Side-chain changes in a minibinder for the ribosomal subunit interface protein

The target was the ribosomal subunit interface protein from Chlorobiales.

Target sequence: MPEPFFQGISIFSREAGMTNSVTSDAVTVKVTLRHSNNHGSIEDYARNAVSGLSKFYAGALNCHVILDHQKNDHDQNKLAEITVHVPQHDFVARESAPTYEQAIENCIDVLERQLKKLKEKQRNI

Starting minibinder sequence: SEVERMIKELAKAMASKDFKEFGKRNPKKHKRFKEYYKEFLKAIKKAKDPIEKLYAIEKLLRRIKKLASQNQ

Folding the sequences together gives this model.
Amino acid sequence: MPEPFFQGISIFSREAGMTNSVTSDAVTVKVTLRHSNNHGSIEDYARNAVSGLSKFYAGALNCHVILDHQKNDHDQNKLAEITVHVPQHDFVARESAPTYEQAIENCIDVLERQLKKLKEKQRNI
Amino acid sequence: SEVERMIKELAKAMASKDFKEFGKRNPKKHKRFKEYYKEFLKAIKKAKDPIEKLYAIEKLLRRIKKLASQNQ
Repeated sequence: MPEPFFQGISIFSREAGMTNSVTSDAVTVKVTLRHSNNHGSIEDYARNAVSGLSKFYAGALNCHVILDHQKNDHDQNKLAEITVHVPQHDFVARESAPTYEQAIENCIDVLERQLKKLKEKQRNI
Repeated sequence: SEVERMIKELAKAMASKDFKEFGKRNPKKHKRFKEYYKEFLKAIKKAKDPIEKLYAIEKLLRRIKKLASQNQ
């Protein structure tokens, strides 16, 4: 039986998509998984997360997500490296976490701040 | 504002009977959800405009959607 609580939350997911649809053509994302056999689900997660960065940049974003796993590491053995290419600038974030999702989210938070700094410089002319 | 309405509805969900009962059935996911919500509240407090708030909402919903899907 599906968990009733999550059914209520899924309604909010649809409404969030209604309020500010991100143009899908603004973001190009390539996902590369190294040493992993769980490709489809995490690739979709990465694409969704990276696409949100378009809220902080007015032009086209070209992004490459590299996911990896370290065999001999502790509970922080999932790696993400996300590169964002915009005109005249490249931004890179590298994070490790217990899950790929967390590593991706940590990268996205770093890249958000970098894009916001770029936007602030472009406004202060 | 729709962003503020969403924030209020999320807070209502966190206080709901359904969330409490969810915690009895799956303590690990309940704890993880509460951690995500705490991070969300910090992001909302720091947000400077509605777009940053929307980003925080979408991040939270993405994370809990993944959490829910791990239950088969």

All structures and outcomes described here were predicted by a structural model and, though plausible, were not verified by experiment.

The first candidate carried F22N, in the binder's second helix, where Phe22 lay against the target's Glu3, Phe5 and Phe6. The mutation was predicted to be harmful and was dropped. The variant could not be placed reliably on the target, so its contacts were unknown, but a small polar amide was probably a poor partner for two aromatic rings.

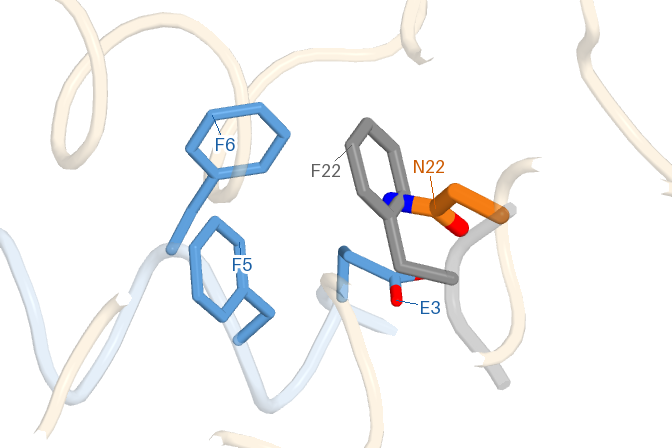
F22N laid onto the earlier design's pose, with the old side chain in gray, the new one in orange and target Glu3, Phe5 and Phe6 in blue. These views use one predicted model apiece and draw its polar contacts as dashes; only those that persist from model to model count as bonds in the text.

Y55S changed the binder's fourth helix, where Tyr55 touched the target's Phe56, Ile108 and Glu112. The modelled interaction got much stronger, making this the best design so far. Ser55 still met Phe56 and formed a hydrogen bond to Glu112. Nearby, binder Asp49 gained a salt bridge to target Lys116, and binder Glu52 no longer sat close to the like charge of Glu112. Removing the bulky ring may have let this end of the helix settle more comfortably.

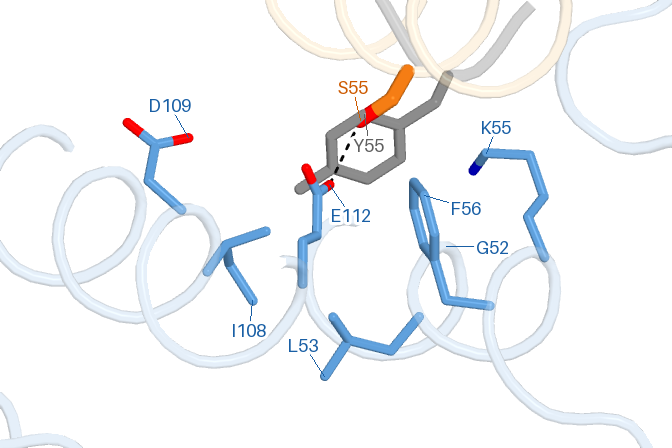
Y55S, with target residues including Phe56, Ile108 and Glu112.

With Ser55 in place, L61W enlarged binder Leu61, which rested on target Phe12 from the middle of the fourth helix. This was computed to be unfavorable, and leucine stayed. Tryptophan reached the target's Ile9 and Ser13 as well as Phe12, so the contacts alone did not explain the result. The large ring may have been awkward to accommodate.

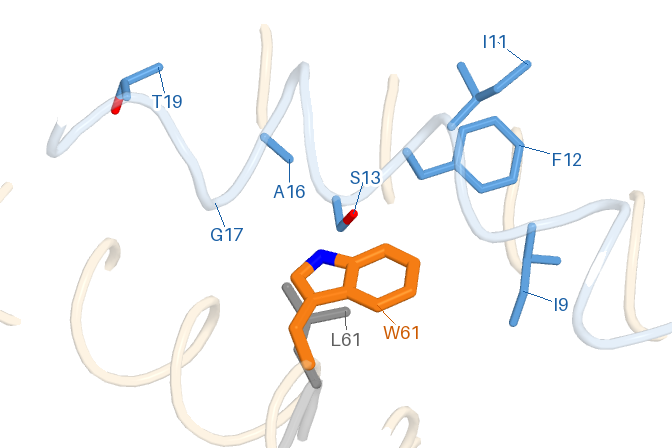
L61W among target residues including Ile9, Phe12 and Ser13.

Near the start of the same helix, I51S replaced binder Ile51, a neighbor of the target's Lys55 and Phe56. The mutation was predicted to be harmless but was not carried forward. Serine retained only the Phe56 contact, which suggested that packing against Lys55 from here mattered little.

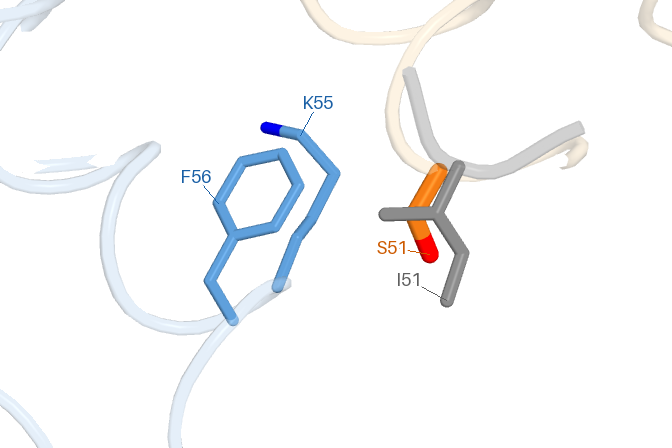
I51S beside target Lys55 and Phe56.

Toward the other end of that helix, K66Y replaced binder Lys66, which formed a salt bridge with target Glu101. It was computed to be favorable and joined Ser55 in the best design so far. Tyr66 lay against the target's Ser41, Ile42, Tyr45 and Glu101, and binder Arg62 recovered a hydrogen bond to target Asn48. Covering this partly nonpolar patch with a ring seemed to be worth more than the charge pair.

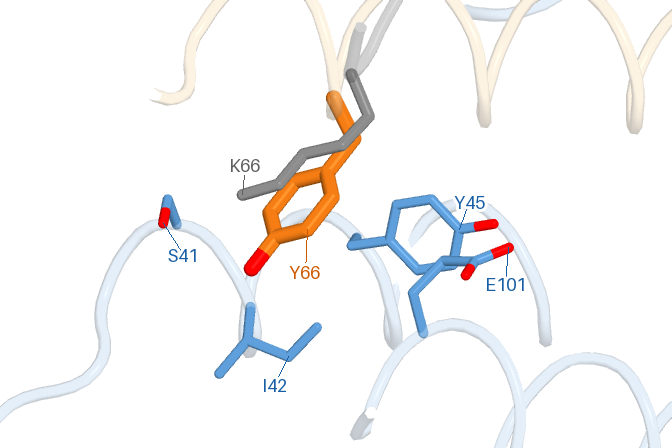
K66Y with target Ser41, Ile42, Tyr45 and Glu101.

R63S shortened binder Arg63, one turn away, which made a salt bridge to target Glu101 and a hydrogen bond to target Gln102. The modelled interaction got much weaker, so arginine was retained. Ser63 hydrogen-bonded to target Tyr45 instead, and the salt bridge from binder Lys59 to target Asp109 also disappeared. Serine probably lacked both the reach and the charge for this acidic surface.

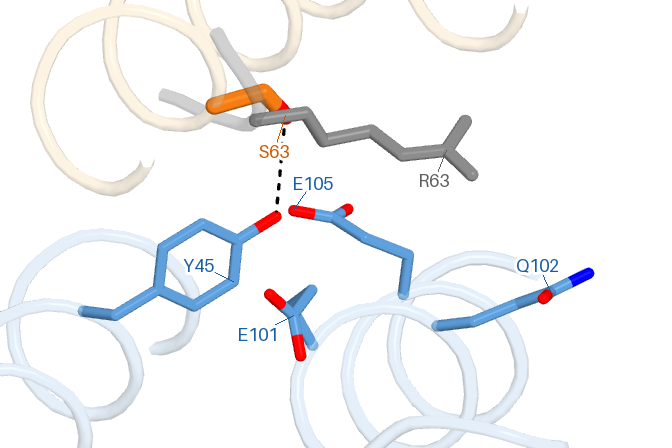
R63S with target Tyr45, Glu101, Gln102 and Glu105.

M6F/E9M altered the binder's first helix, where Met6 and Glu9 both touched target Phe12. The pair was computed to be neutral and was set aside. Both new residues still met Phe12, with the phenylalanine also reaching target Met18 and the methionine target Ile9. Binder Leu61 lost touch with Phe12, however, so the added hydrophobic surface may simply have redistributed the packing.

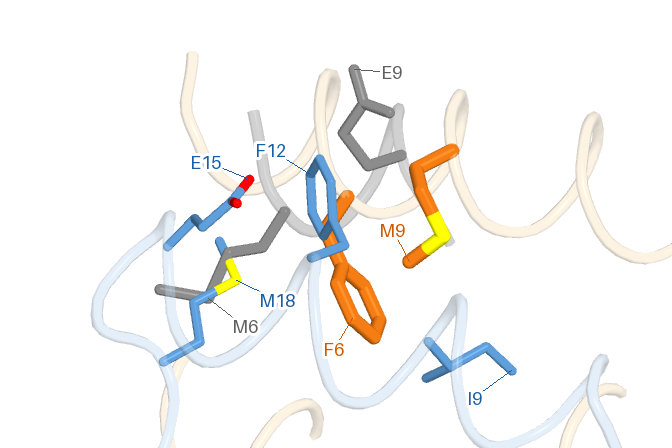
M6F/E9M near target Ile9, Phe12, Glu15 and Met18.

F22L returned to binder Phe22, which by then contacted the target's Glu3 and Phe6. This mutation was predicted to be harmless, and the best design so far stood. Leucine touched both residues and target Phe5 too. Set beside the asparagine result, this suggested that the position needed a hydrophobic side chain, though not necessarily a ring.

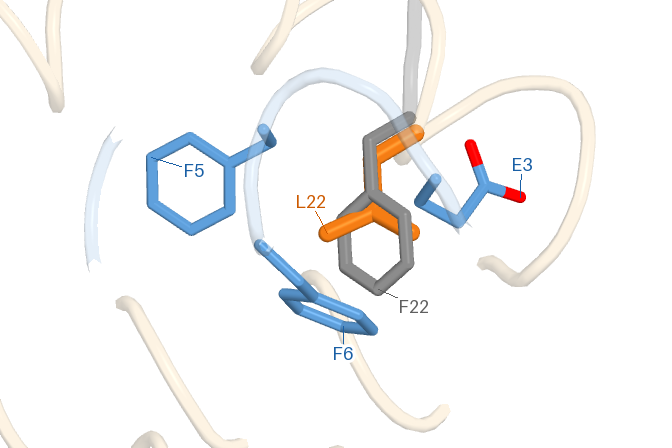
F22L against target Glu3, Phe5 and Phe6.

Also in the second helix, F19V trimmed binder Phe19, which leaned on target Phe5. The modelled interaction stayed about the same, and the mutation was not kept. Valine still reached Phe5, apparently supplying enough nonpolar surface despite its smaller size.

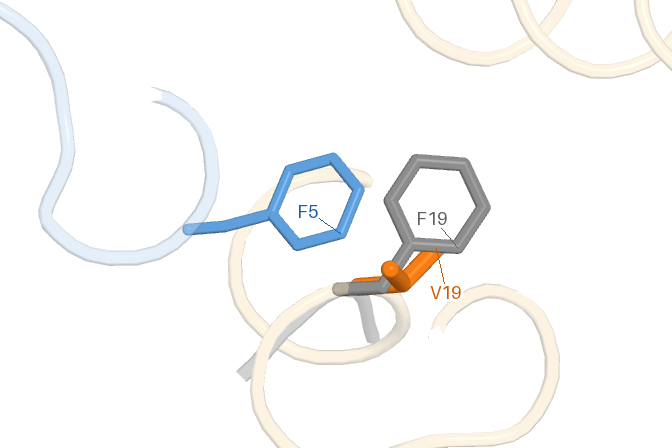
F19V next to target Phe5.

K59H changed binder Lys59, which ran from the fourth helix alongside target Glu105 and paired with the charge of target Asp109. It was predicted to be very harmful and was discarded. Histidine formed a hydrogen bond to Glu105 but lost the salt bridge. Being shorter and mostly uncharged, it was probably a poor substitute between two acidic residues.

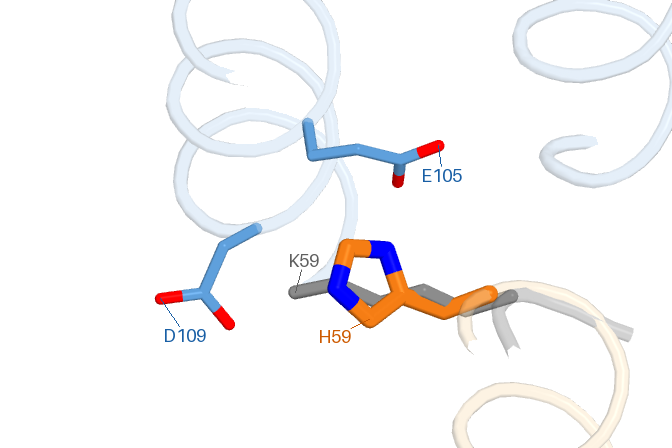
K59H with target Glu105 and Asp109.

R63Y put a ring in place of binder Arg63, the partner of target Glu101 and Gln102. The change was computed to be strongly unfavorable, and arginine again stayed. Tyr63 found no consistent contact with the target. As with serine, the likely cost was the loss of a long, positively charged side chain.

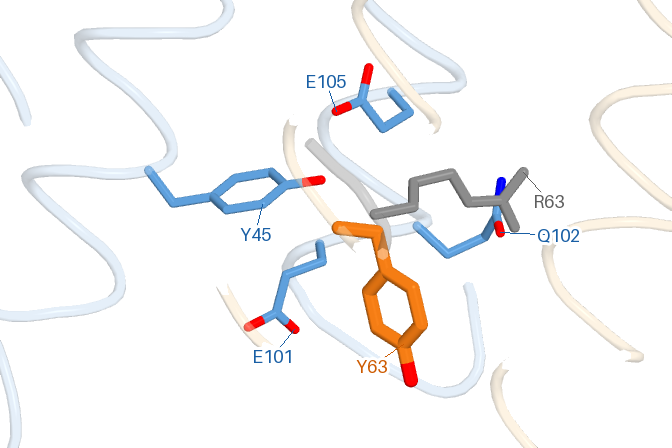
R63Y with target Tyr45, Glu101, Gln102 and Glu105.

L54F enlarged binder Leu54, a fourth-helix residue lying against target Lys55. It was computed to be neutral and was not adopted. Phenylalanine had the same partner, so its extra bulk seemed to find nothing useful to do.

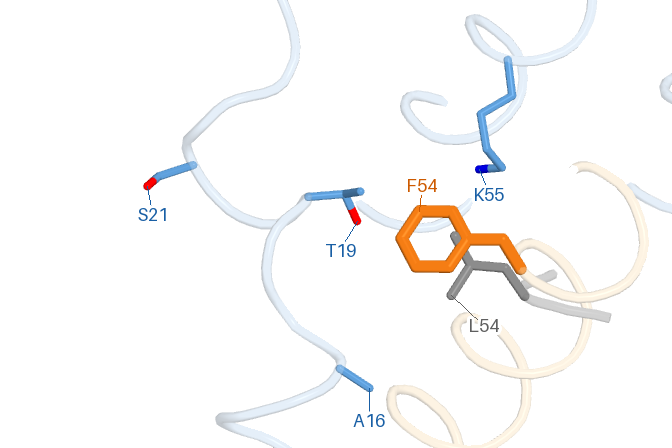
L54F near target Ala16, Thr19, Ser21 and Lys55.

K59Y revisited binder Lys59, with its packing against target Glu105 and salt bridge to target Asp109. The modelled interaction became far weaker, and lysine remained. No reliable arrangement of the complex emerged, so new contacts could not be read. Like the histidine result, this pointed to a need for positive charge here.

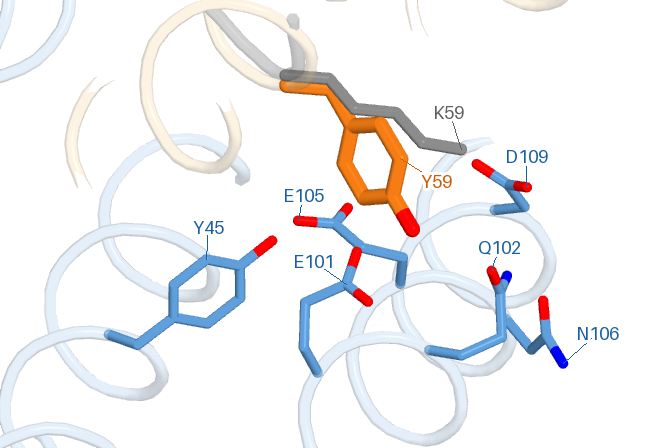
K59Y laid onto the earlier design's pose, with target residues including Glu105 and Asp109.

I51V removed one carbon from binder Ile51, beside the target's Lys55 and Phe56. The mutation was predicted to be harmless, though it was not retained. Valine preserved both contacts, in keeping with the tolerance this position had shown for serine.

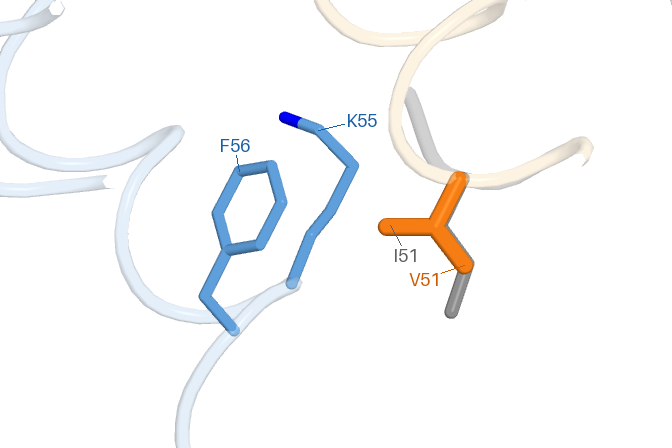
I51V beside target Lys55 and Phe56.

F22L/F33V replaced two binder rings at once: Phe22, which touched target Glu3 and Phe6, and Phe33 in the third helix, which touched target Phe5 and Phe6. The pair was predicted to be helpful and became the best design so far. Leu22 and Val33 kept those contacts, and Leu22 added Phe5. Binder Lys29 also settled against target Phe6, and binder Arg25 against target Glu3. Two smaller hydrophobic residues may have fitted around the target's rings more easily. F22L alone had been neutral, but F33V was never tested alone, so the gain could have come from Val33 or from the combination.

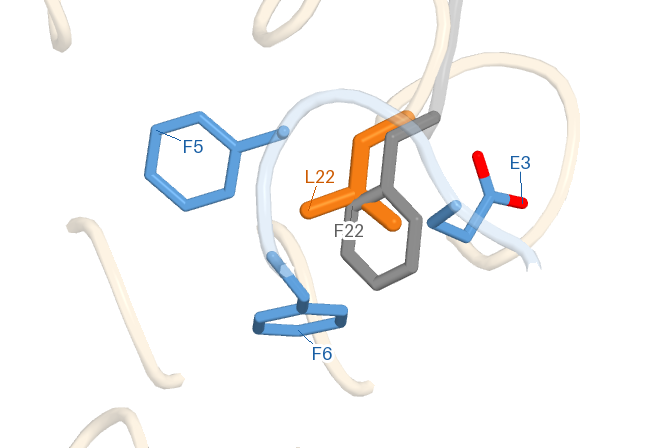
F22L, from the F22L/F33V candidate, with target Glu3, Phe5 and Phe6.

On that background, E52L replaced binder Glu52, which formed a salt bridge from the fourth helix to target Lys116. The modelled interaction was essentially unchanged, and glutamate stayed. Leucine lay against the target's Phe56 and Lys116, perhaps making up in packing what it gave away in charge.

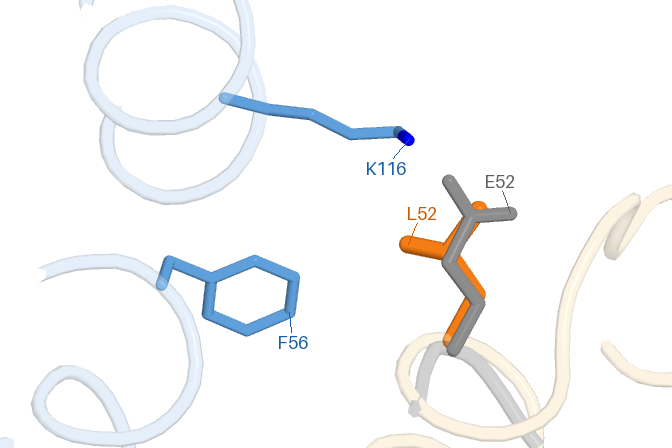
E52L with target Phe56 and Lys116.

I51L/S55A changed binder Ile51, next to target Lys55 and Phe56, and binder Ser55, which touched Phe56 and hydrogen-bonded to target Glu112. The pair was computed to be neutral and was left out. Leu51 kept only Lys55, and Ala55 only Phe56. The hydrogen bond thus appeared dispensable, suggesting that the earlier benefit of Y55S came mainly from smaller size.

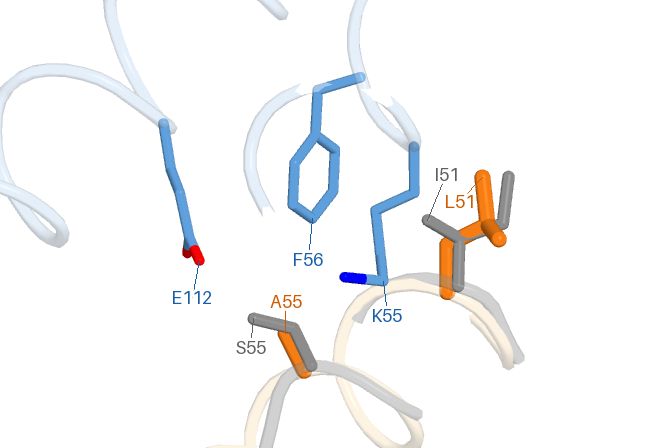
I51L/S55A with target Lys55, Phe56 and Glu112.

The best design overall carried F22L/F33V/Y55S/K66Y. Its modelled interaction was much stronger than that of the starting design, and its interface was predicted with confidence.

Final minibinder sequence: SEVERMIKELAKAMASKDFKELGKRNPKKHKRVKEYYKEFLKAIKKAKDPIEKLSAIEKLLRRIKYLASQNQ

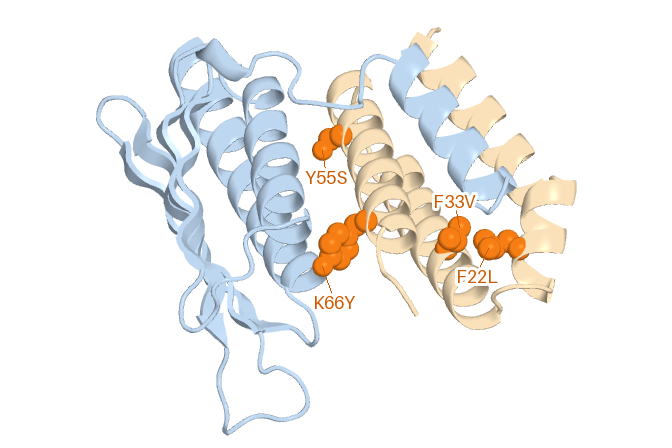
The whole final complex, with the target in pale blue, the binder in pale orange and the side chains that differ from the start as orange spheres.

For this target, the predictions favored long, positively charged side chains at binder positions 59 and 63, facing the target's acidic Glu101, Glu105 and Asp109. Every replacement tried at either position was computed to be strongly unfavorable. Binder Arg62 also paired with this surface, though it was never varied. On either side of that charged center, the predictions favored a small residue at binder position 55, against target Phe56, and tyrosine at position 66, over target Ile42 and Tyr45.

Around the target's Phe5 and Phe6, the preferred binder residues were hydrophobic and moderate in size, with Leu22 and Val33 together doing better than two phenylalanines. Binder positions 6, 9, 19, 51, 52 and 54 tolerated the mutations tried without gaining from them. The changes to avoid, by these predictions, were a small polar residue at 22, a bulky ring at 55 or 61 and, above all, loss of the positive charge at 59 or 63.